Minibinder design against ribonuclease VapC

The target was ribonuclease VapC from Verrucomicrobiales, or possibly one domain of it.

Target sequence: MSQAVTHVLDTSALLAHYLEEPGFDLVETLTADPQNHVCISSVTWLEFRVRLEQLVADAATKSRTLDIYRALLGEGIPVNDAISNRALLLRQSSQGRLPNMDALIAATAAEHGAILVHRDPHMAGIPTTVVAQLVLPDK

The starting design was a helical minibinder of 73 residues: SAVAEAKRKIATLQSVLDDIEADNLDNESFAKELNLAVRVLIAVAENTGRSSQIPDVYARAKEIIAVHKRKKQ

Modelled complex:
Amino acid sequence: MSQAVTHVLDTSALLAHYLEEPGFDLVETLTADPQNHVCISSVTWLEFRVRLEQLVADAATKSRTLDIYRALLGEGIPVNDAISNRALLLRQSSQGRLPNMDALIAATAAEHGAILVHRDPHMAGIPTTVVAQLVLPDK
Amino acid sequence: SAVAEAKRKIATLQSVLDDIEADNLDNESFAKELNLAVRVLIAVAENTGRSSQIPDVYARAKEIIAVHKRKKQ
Repeated sequence: MSQAVTHVLDTSALLAHYLEEPGFDLVETLTADPQNHVCISSVTWLEFRVRLEQLVADAATKSRTLDIYRALLGEGIPVNDAISNRALLLRQSSQGRLPNMDALIAATAAEHGAILVHRDPHMAGIPTTVVAQLVLPDK
Repeated sequence: SAVAEAKRKIATLQSVLDDIEADNLDNESFAKELNLAVRVLIAVAENTGRSSQIPDVYARAKEIIAVHKRKKQ
């Protein structure tokens, strides 16, 4: 049977893993643990691909890198109406501005009862009682 | 077993990566790409929910090595 989602990585956590920034070892520990089912939103998949275009010039390297992350994280979780509705509630609960893409990613975690893994000041404004969070160390 | 085979594949790739690092790498991009593949291979091998992905990750690591060998020739 498929395992329930335990963690959703924001783009900031995924980039930390790729670039080996502070906190990448925590992301590795999470993904290697058989008790965990670590995923990303389809929104994060888009954002990561855009960033990868900026970081890597070689098309074959980009393709292999994407294949490797697909193997690690599986298909991105699609945005449905439940996640869209939850994202609005998270924007209303947040201290400060919460951009729509961040709200959709955080709502994905909330709807799955999963921990949101990130290093994004906008997401840090969401109350932890509404979305459980694991914040990576600063650069 | 599948686990034992995965461990052998990881050891093989780490040996290649060690050799590259010992060369005072003119091949920083190759080393970074292979290192990512090894890191992910370890993770999918340890996580039974992802262990079906071991062949795909290993195949990508072998492609990286093959590309590097062609560039040296």

The site was mostly helical. It comprised nonpolar target residues such as Y18, A32, I68, Y69 and L72, together with the acidic E20, E28 and D67 and the basic R64. All structures and binding effects here were computed, and none was measured. Each candidate carried one swap in the incumbent, the best design up to that point.

1. A43Y enlarged a helix 2 alanine that lay against target T31 and A32. The binder bearing it was predicted to underperform the incumbent. The tyrosine hydrogen-bonded to target E28, but the binder moved, losing hydrogen bonds to target H17 and E20. The ring was probably too bulky for this spot.

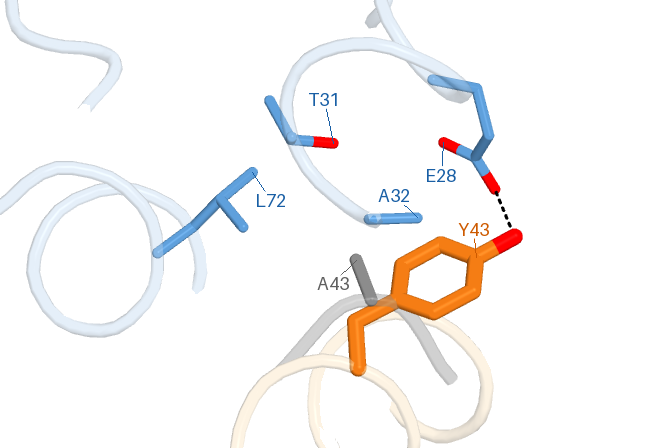
A43Y near target E28, T31, A32 and L72, with the old side chain gray, the new one orange and target residues blue. The close-ups each come from a single predicted structure, whose polar contacts are dashed; some don't hold up in repeat predictions, and the text doesn't count them.

2. A43S added a hydroxyl to the same alanine beside target T31 and A32. Predicted binding was on a par with the incumbent. Serine kept those contacts and hydrogen-bonded to T31, suggesting that small size mattered more than polarity.

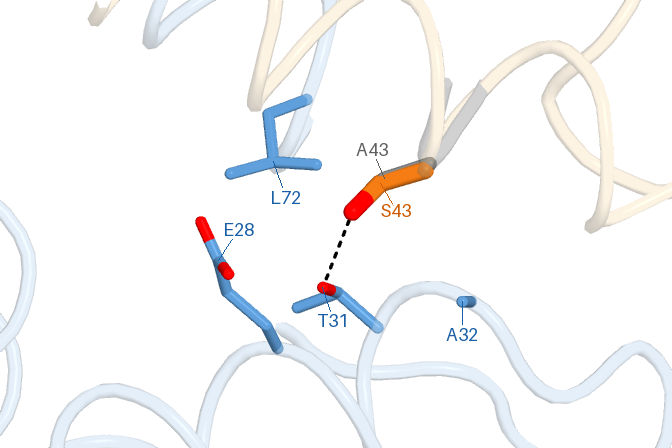
A43S with target E28, T31, A32 and L72.

3. E63D shortened a helix 3 glutamate resting against target R64. Modelled binding held steady. Aspartate only grazed R64, and binder R60 lost its salt bridge to target D67, so neither contact appeared essential.

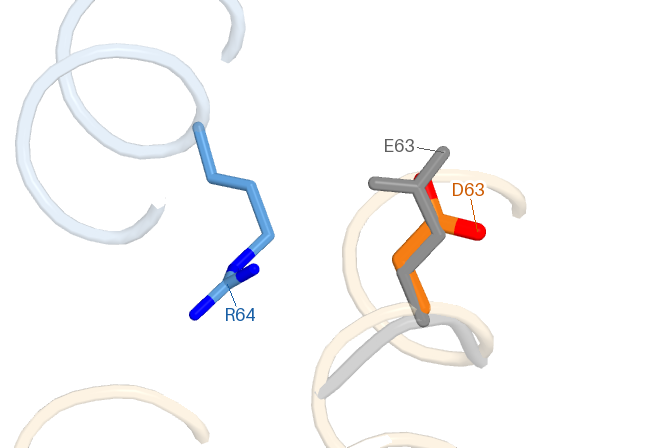
E63D beside target R64.

4. R50L replaced a helix 3 arginine that hydrogen-bonded to the backbone of target V38, L72 and L73. This candidate was predicted to perform like the incumbent. Leucine made no lasting contact, but the binder resettled with helix 1 against target R64, I68 and A71, which may have offset the loss.

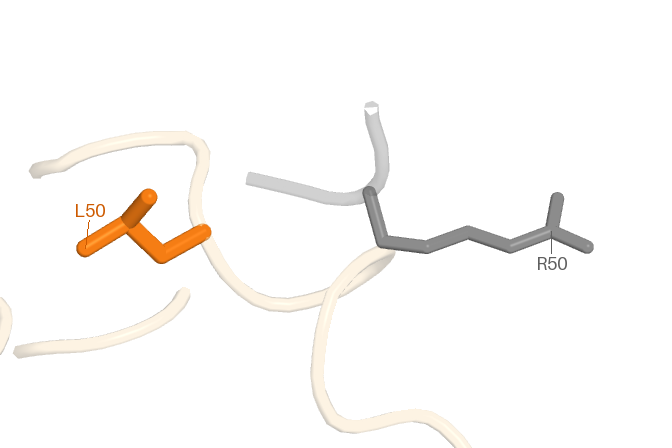
R50L, with the old binder overlaid on the new pose and no target residue near enough to draw.

5. A37V enlarged a helix 2 alanine that just brushed target I68. The computed result was parity with the incumbent. Valine settled against I68, as did binder V57, so extra nonpolar bulk seemed to fit without adding much.

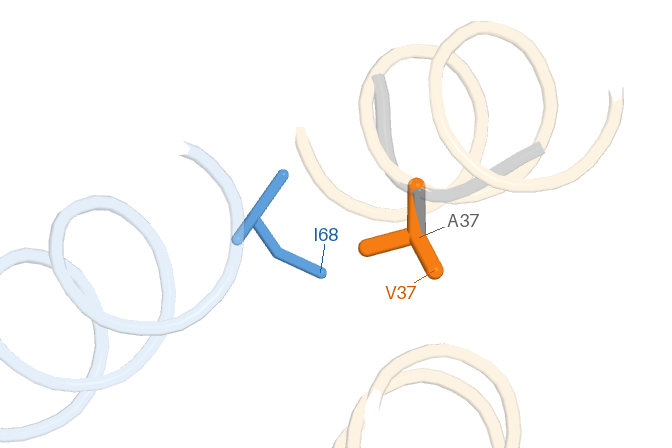
A37V beside target I68.

6. E33G removed a helix 2 side chain that touched target T61 and formed a salt bridge with R64. Predicted binding stayed level. Glycine only skimmed target I68, and the binder repositioned, bringing helix 1 onto target I68, A71 and L72. The salt bridge was apparently dispensable.

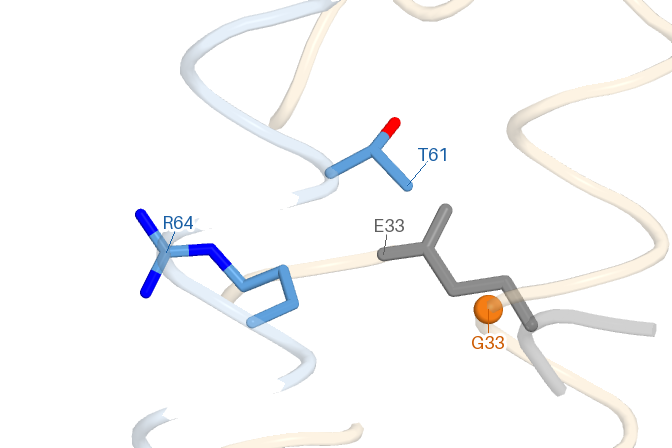
E33G with target T61 and R64.

7. E63S put a small neutral residue in place of the helix 3 glutamate against target R64. The binder bearing it matched the incumbent in predicted binding. Serine did not reach the target, and binder R60 and I64 also stopped packing against R64. As with E63D, this patch seemed to contribute little.

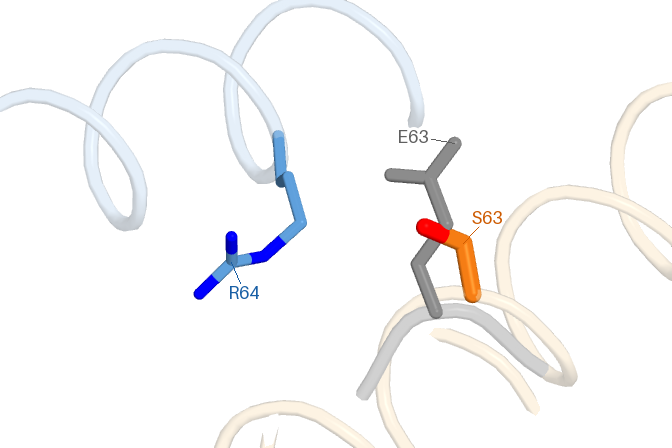
E63S near target R64.

8. T48Y put an aromatic ring where a helix 2 threonine grazed target P34. The prediction again came out even with the incumbent. Tyrosine lay against the proline, a common pairing, but perhaps too peripheral here to matter.

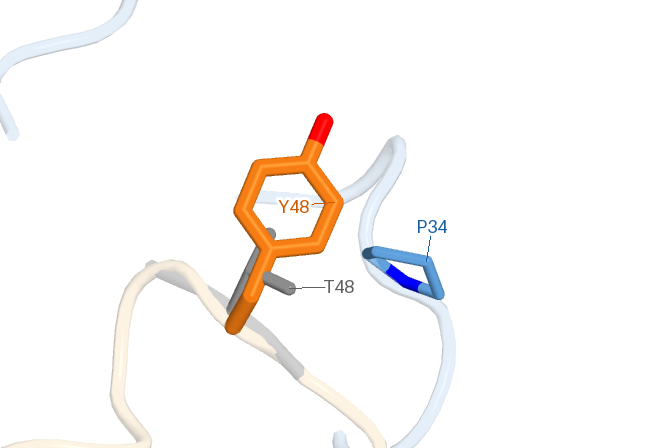
T48Y beside target P34.

9. T48W tried a larger ring at the same threonine near target P34. Modelled binding was essentially unchanged. Tryptophan also met the proline, while binder A43 lost touch with target T31. The position appeared to tolerate bulk without rewarding it.

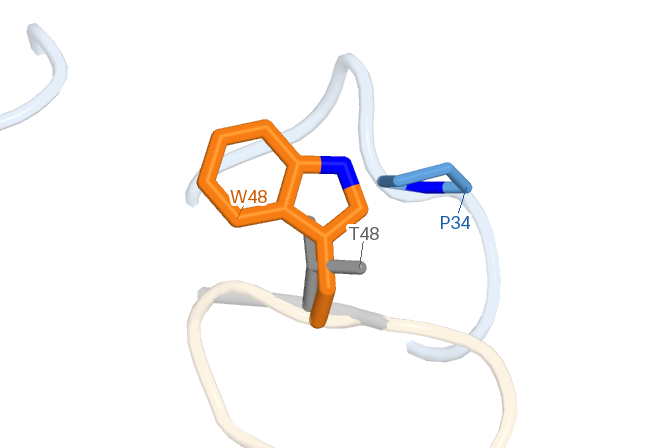
T48W beside target P34.

10. A37E introduced a charge at the alanine that brushed target I68. This candidate was predicted to fall far below the incumbent. Glutamate formed a salt bridge with target R64, but the binder shifted and lost contacts with target T31, P34 and V38. Since valine had been tolerated, the likely cost was pressing a carboxylate against nonpolar I68.

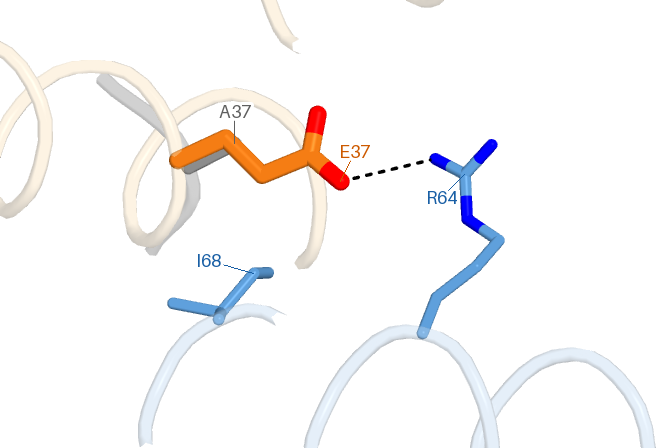
A37E with target R64 and I68.

11. E33V placed a branched nonpolar residue at the glutamate that touched target T61 and paired with R64. The result was a large predicted gain, and this candidate became the incumbent. Valine nestled against both residues, and the binder moved, with A2 and K9 of helix 1 reaching the target. Glycine had removed the charge without benefit, so valine's own packing, plausibly against the hydrocarbon stretch of R64, was the likelier cause.

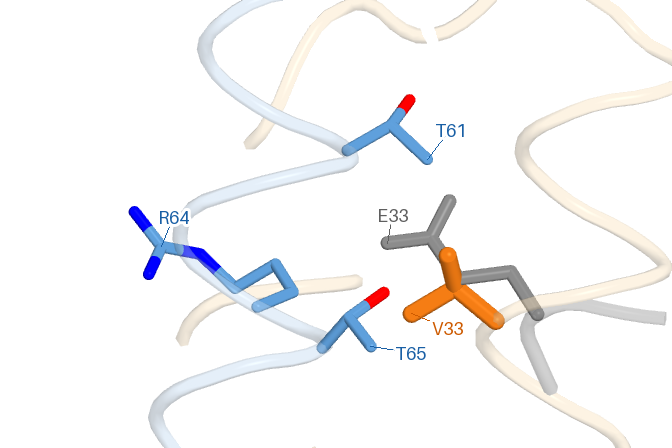
E33V with target T61, R64 and T65.

12. E46K reversed the charge of a helix 2 glutamate that, in the E33V incumbent, no longer held any target contact. Predicted binding improved, and the new incumbent carried both swaps. Lysine lay against target A32, binder A43 regained that residue, and binder N47 hydrogen-bonded to the target T31 backbone. A positive charge may have suited the region around target E28 and D33, although the lysine formed no salt bridge.

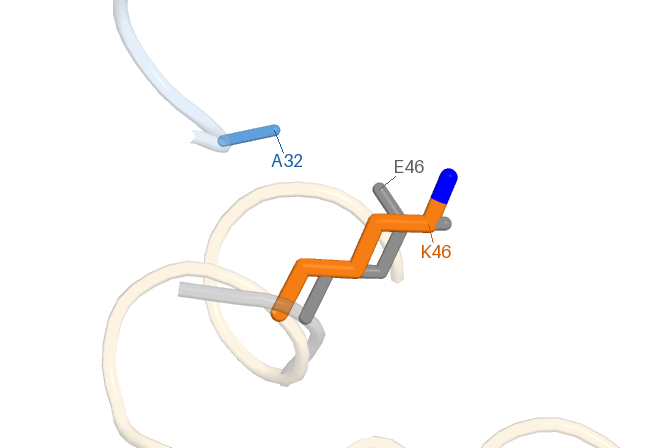
E46K beside target A32, with the old binder overlaid on the new pose.

13. I64V trimmed a helix 3 isoleucine that by then sat clear of the target. The binder bearing it was predicted to underperform the incumbent. Valine made no contact either, yet binder A43 and K46 came off target A32, and binder V16 traded target R64 for D67. The effect seemed indirect, and the contacts did not reveal its cause.

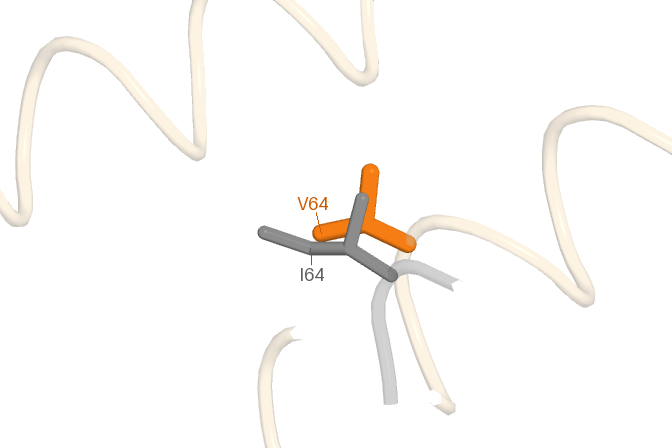
I64V, with no target residue near enough to draw.

14. A4D added a charge at a helix 1 alanine with no stable target contact. The computed outcome was parity with the incumbent. Aspartate also stayed off the target, which probably explained the indifference.

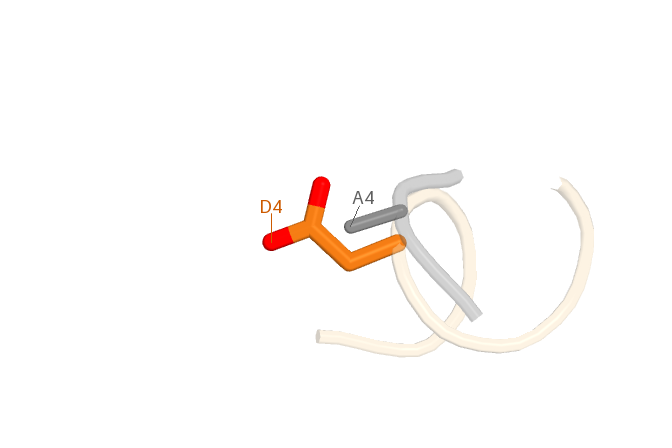
A4D, with no target residue close enough to show.

15. S1T changed the binder's first residue, which lightly touched target M1. Predicted binding held steady. Threonine made no lasting contact, and binder V16 left target R64 at no evident cost.

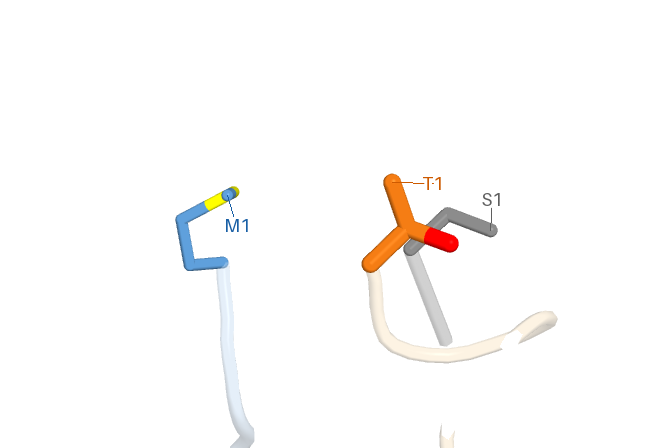
S1T near target M1.

16. K9N shortened and neutralized a helix 1 lysine that skimmed target A71 and L72. This candidate was modelled as performing like the incumbent. Asparagine rested against A71, suggesting that the charge was not needed.

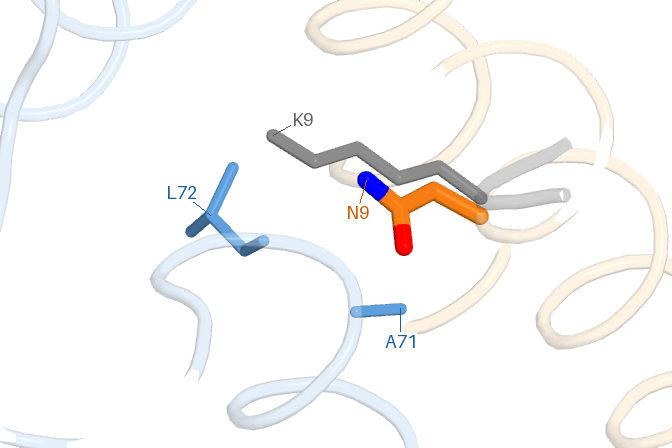
K9N with target A71 and L72.

17. K46I exchanged the lysine lying against target A32 for a branched nonpolar residue. The result was a predicted loss relative to the incumbent. Isoleucine did not hold the target, binder A43 left A32, and binder N47 lost its hydrogen bond to target T31. With glutamate also inferior, the position seemed to favor a long, positively charged side chain.

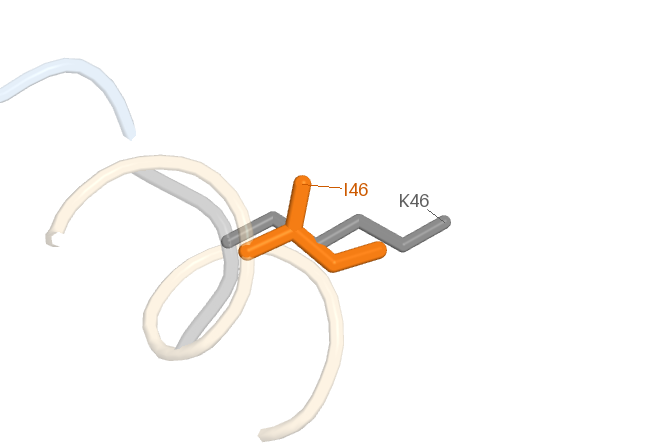
K46I, with the old binder overlaid on the new pose and no target residue within drawing range.

18. A2Q lengthened a helix 1 alanine that grazed target M1. Modelled binding stayed level with the incumbent. Glutamine only brushed target M1, S2 and Q3, probably too loosely to help.

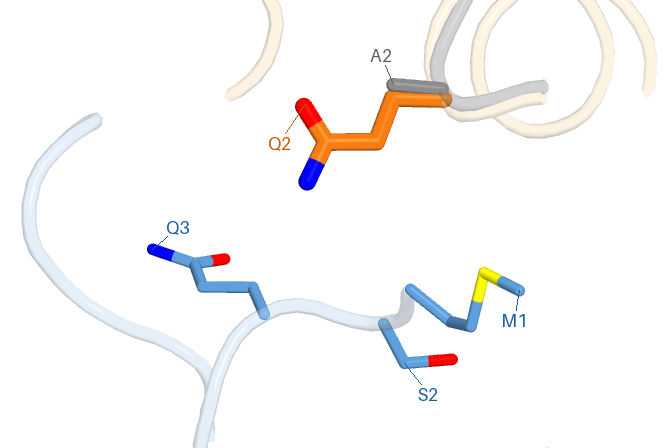
A2Q with target M1, S2 and Q3.

The best design overall carried E33V and E46K. It was predicted to bind far better than the starting design, with a confidently modelled interface.

Final sequence: SAVAEAKRKIATLQSVLDDIEADNLDNESFAKVLNLAVRVLIAVAKNTGRSSQIPDVYARAKEIIAVHKRKKQ

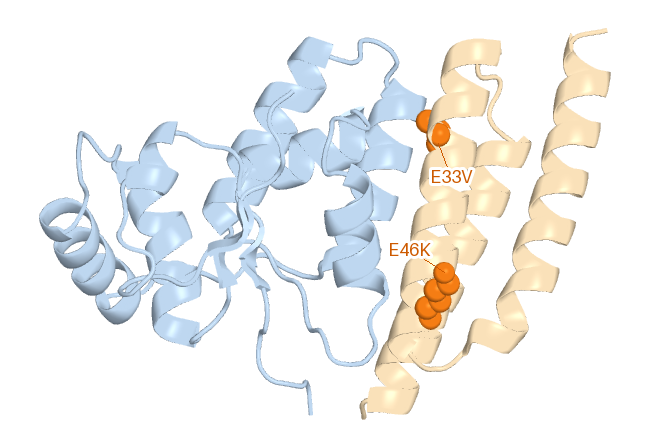
The final complex, with the target pale blue, the binder pale orange and the side chains changed from the start as orange spheres.

The predictions favored a nonpolar core on binder helix 2, with L36, A37, V40 and V44 together covering target Y18, I68, Y69 and L72, and helix 1 adding L13 and V16 against I68. Polar contacts framed that core: binder N35 with target E20, R39 with E20 and E28, D23 with R64, and N47 with the backbone from T31 to N36. These came from the final model and, apart from position 37, were not tested by swaps.

Among the binder positions tested, the predictions favored valine at 33 against target T61 and R64, lysine at 46 beside target A32, a small residue at 43, a small nonpolar one at 37, and isoleucine retained at 64. The swaps tried at 1, 2, 4, 9, 48, 50 and 63 made little difference. The predictions argued against a bulky ring at 43, isoleucine at 46 and, most strongly, an acid at 37 beside target I68, even one that gained a salt bridge.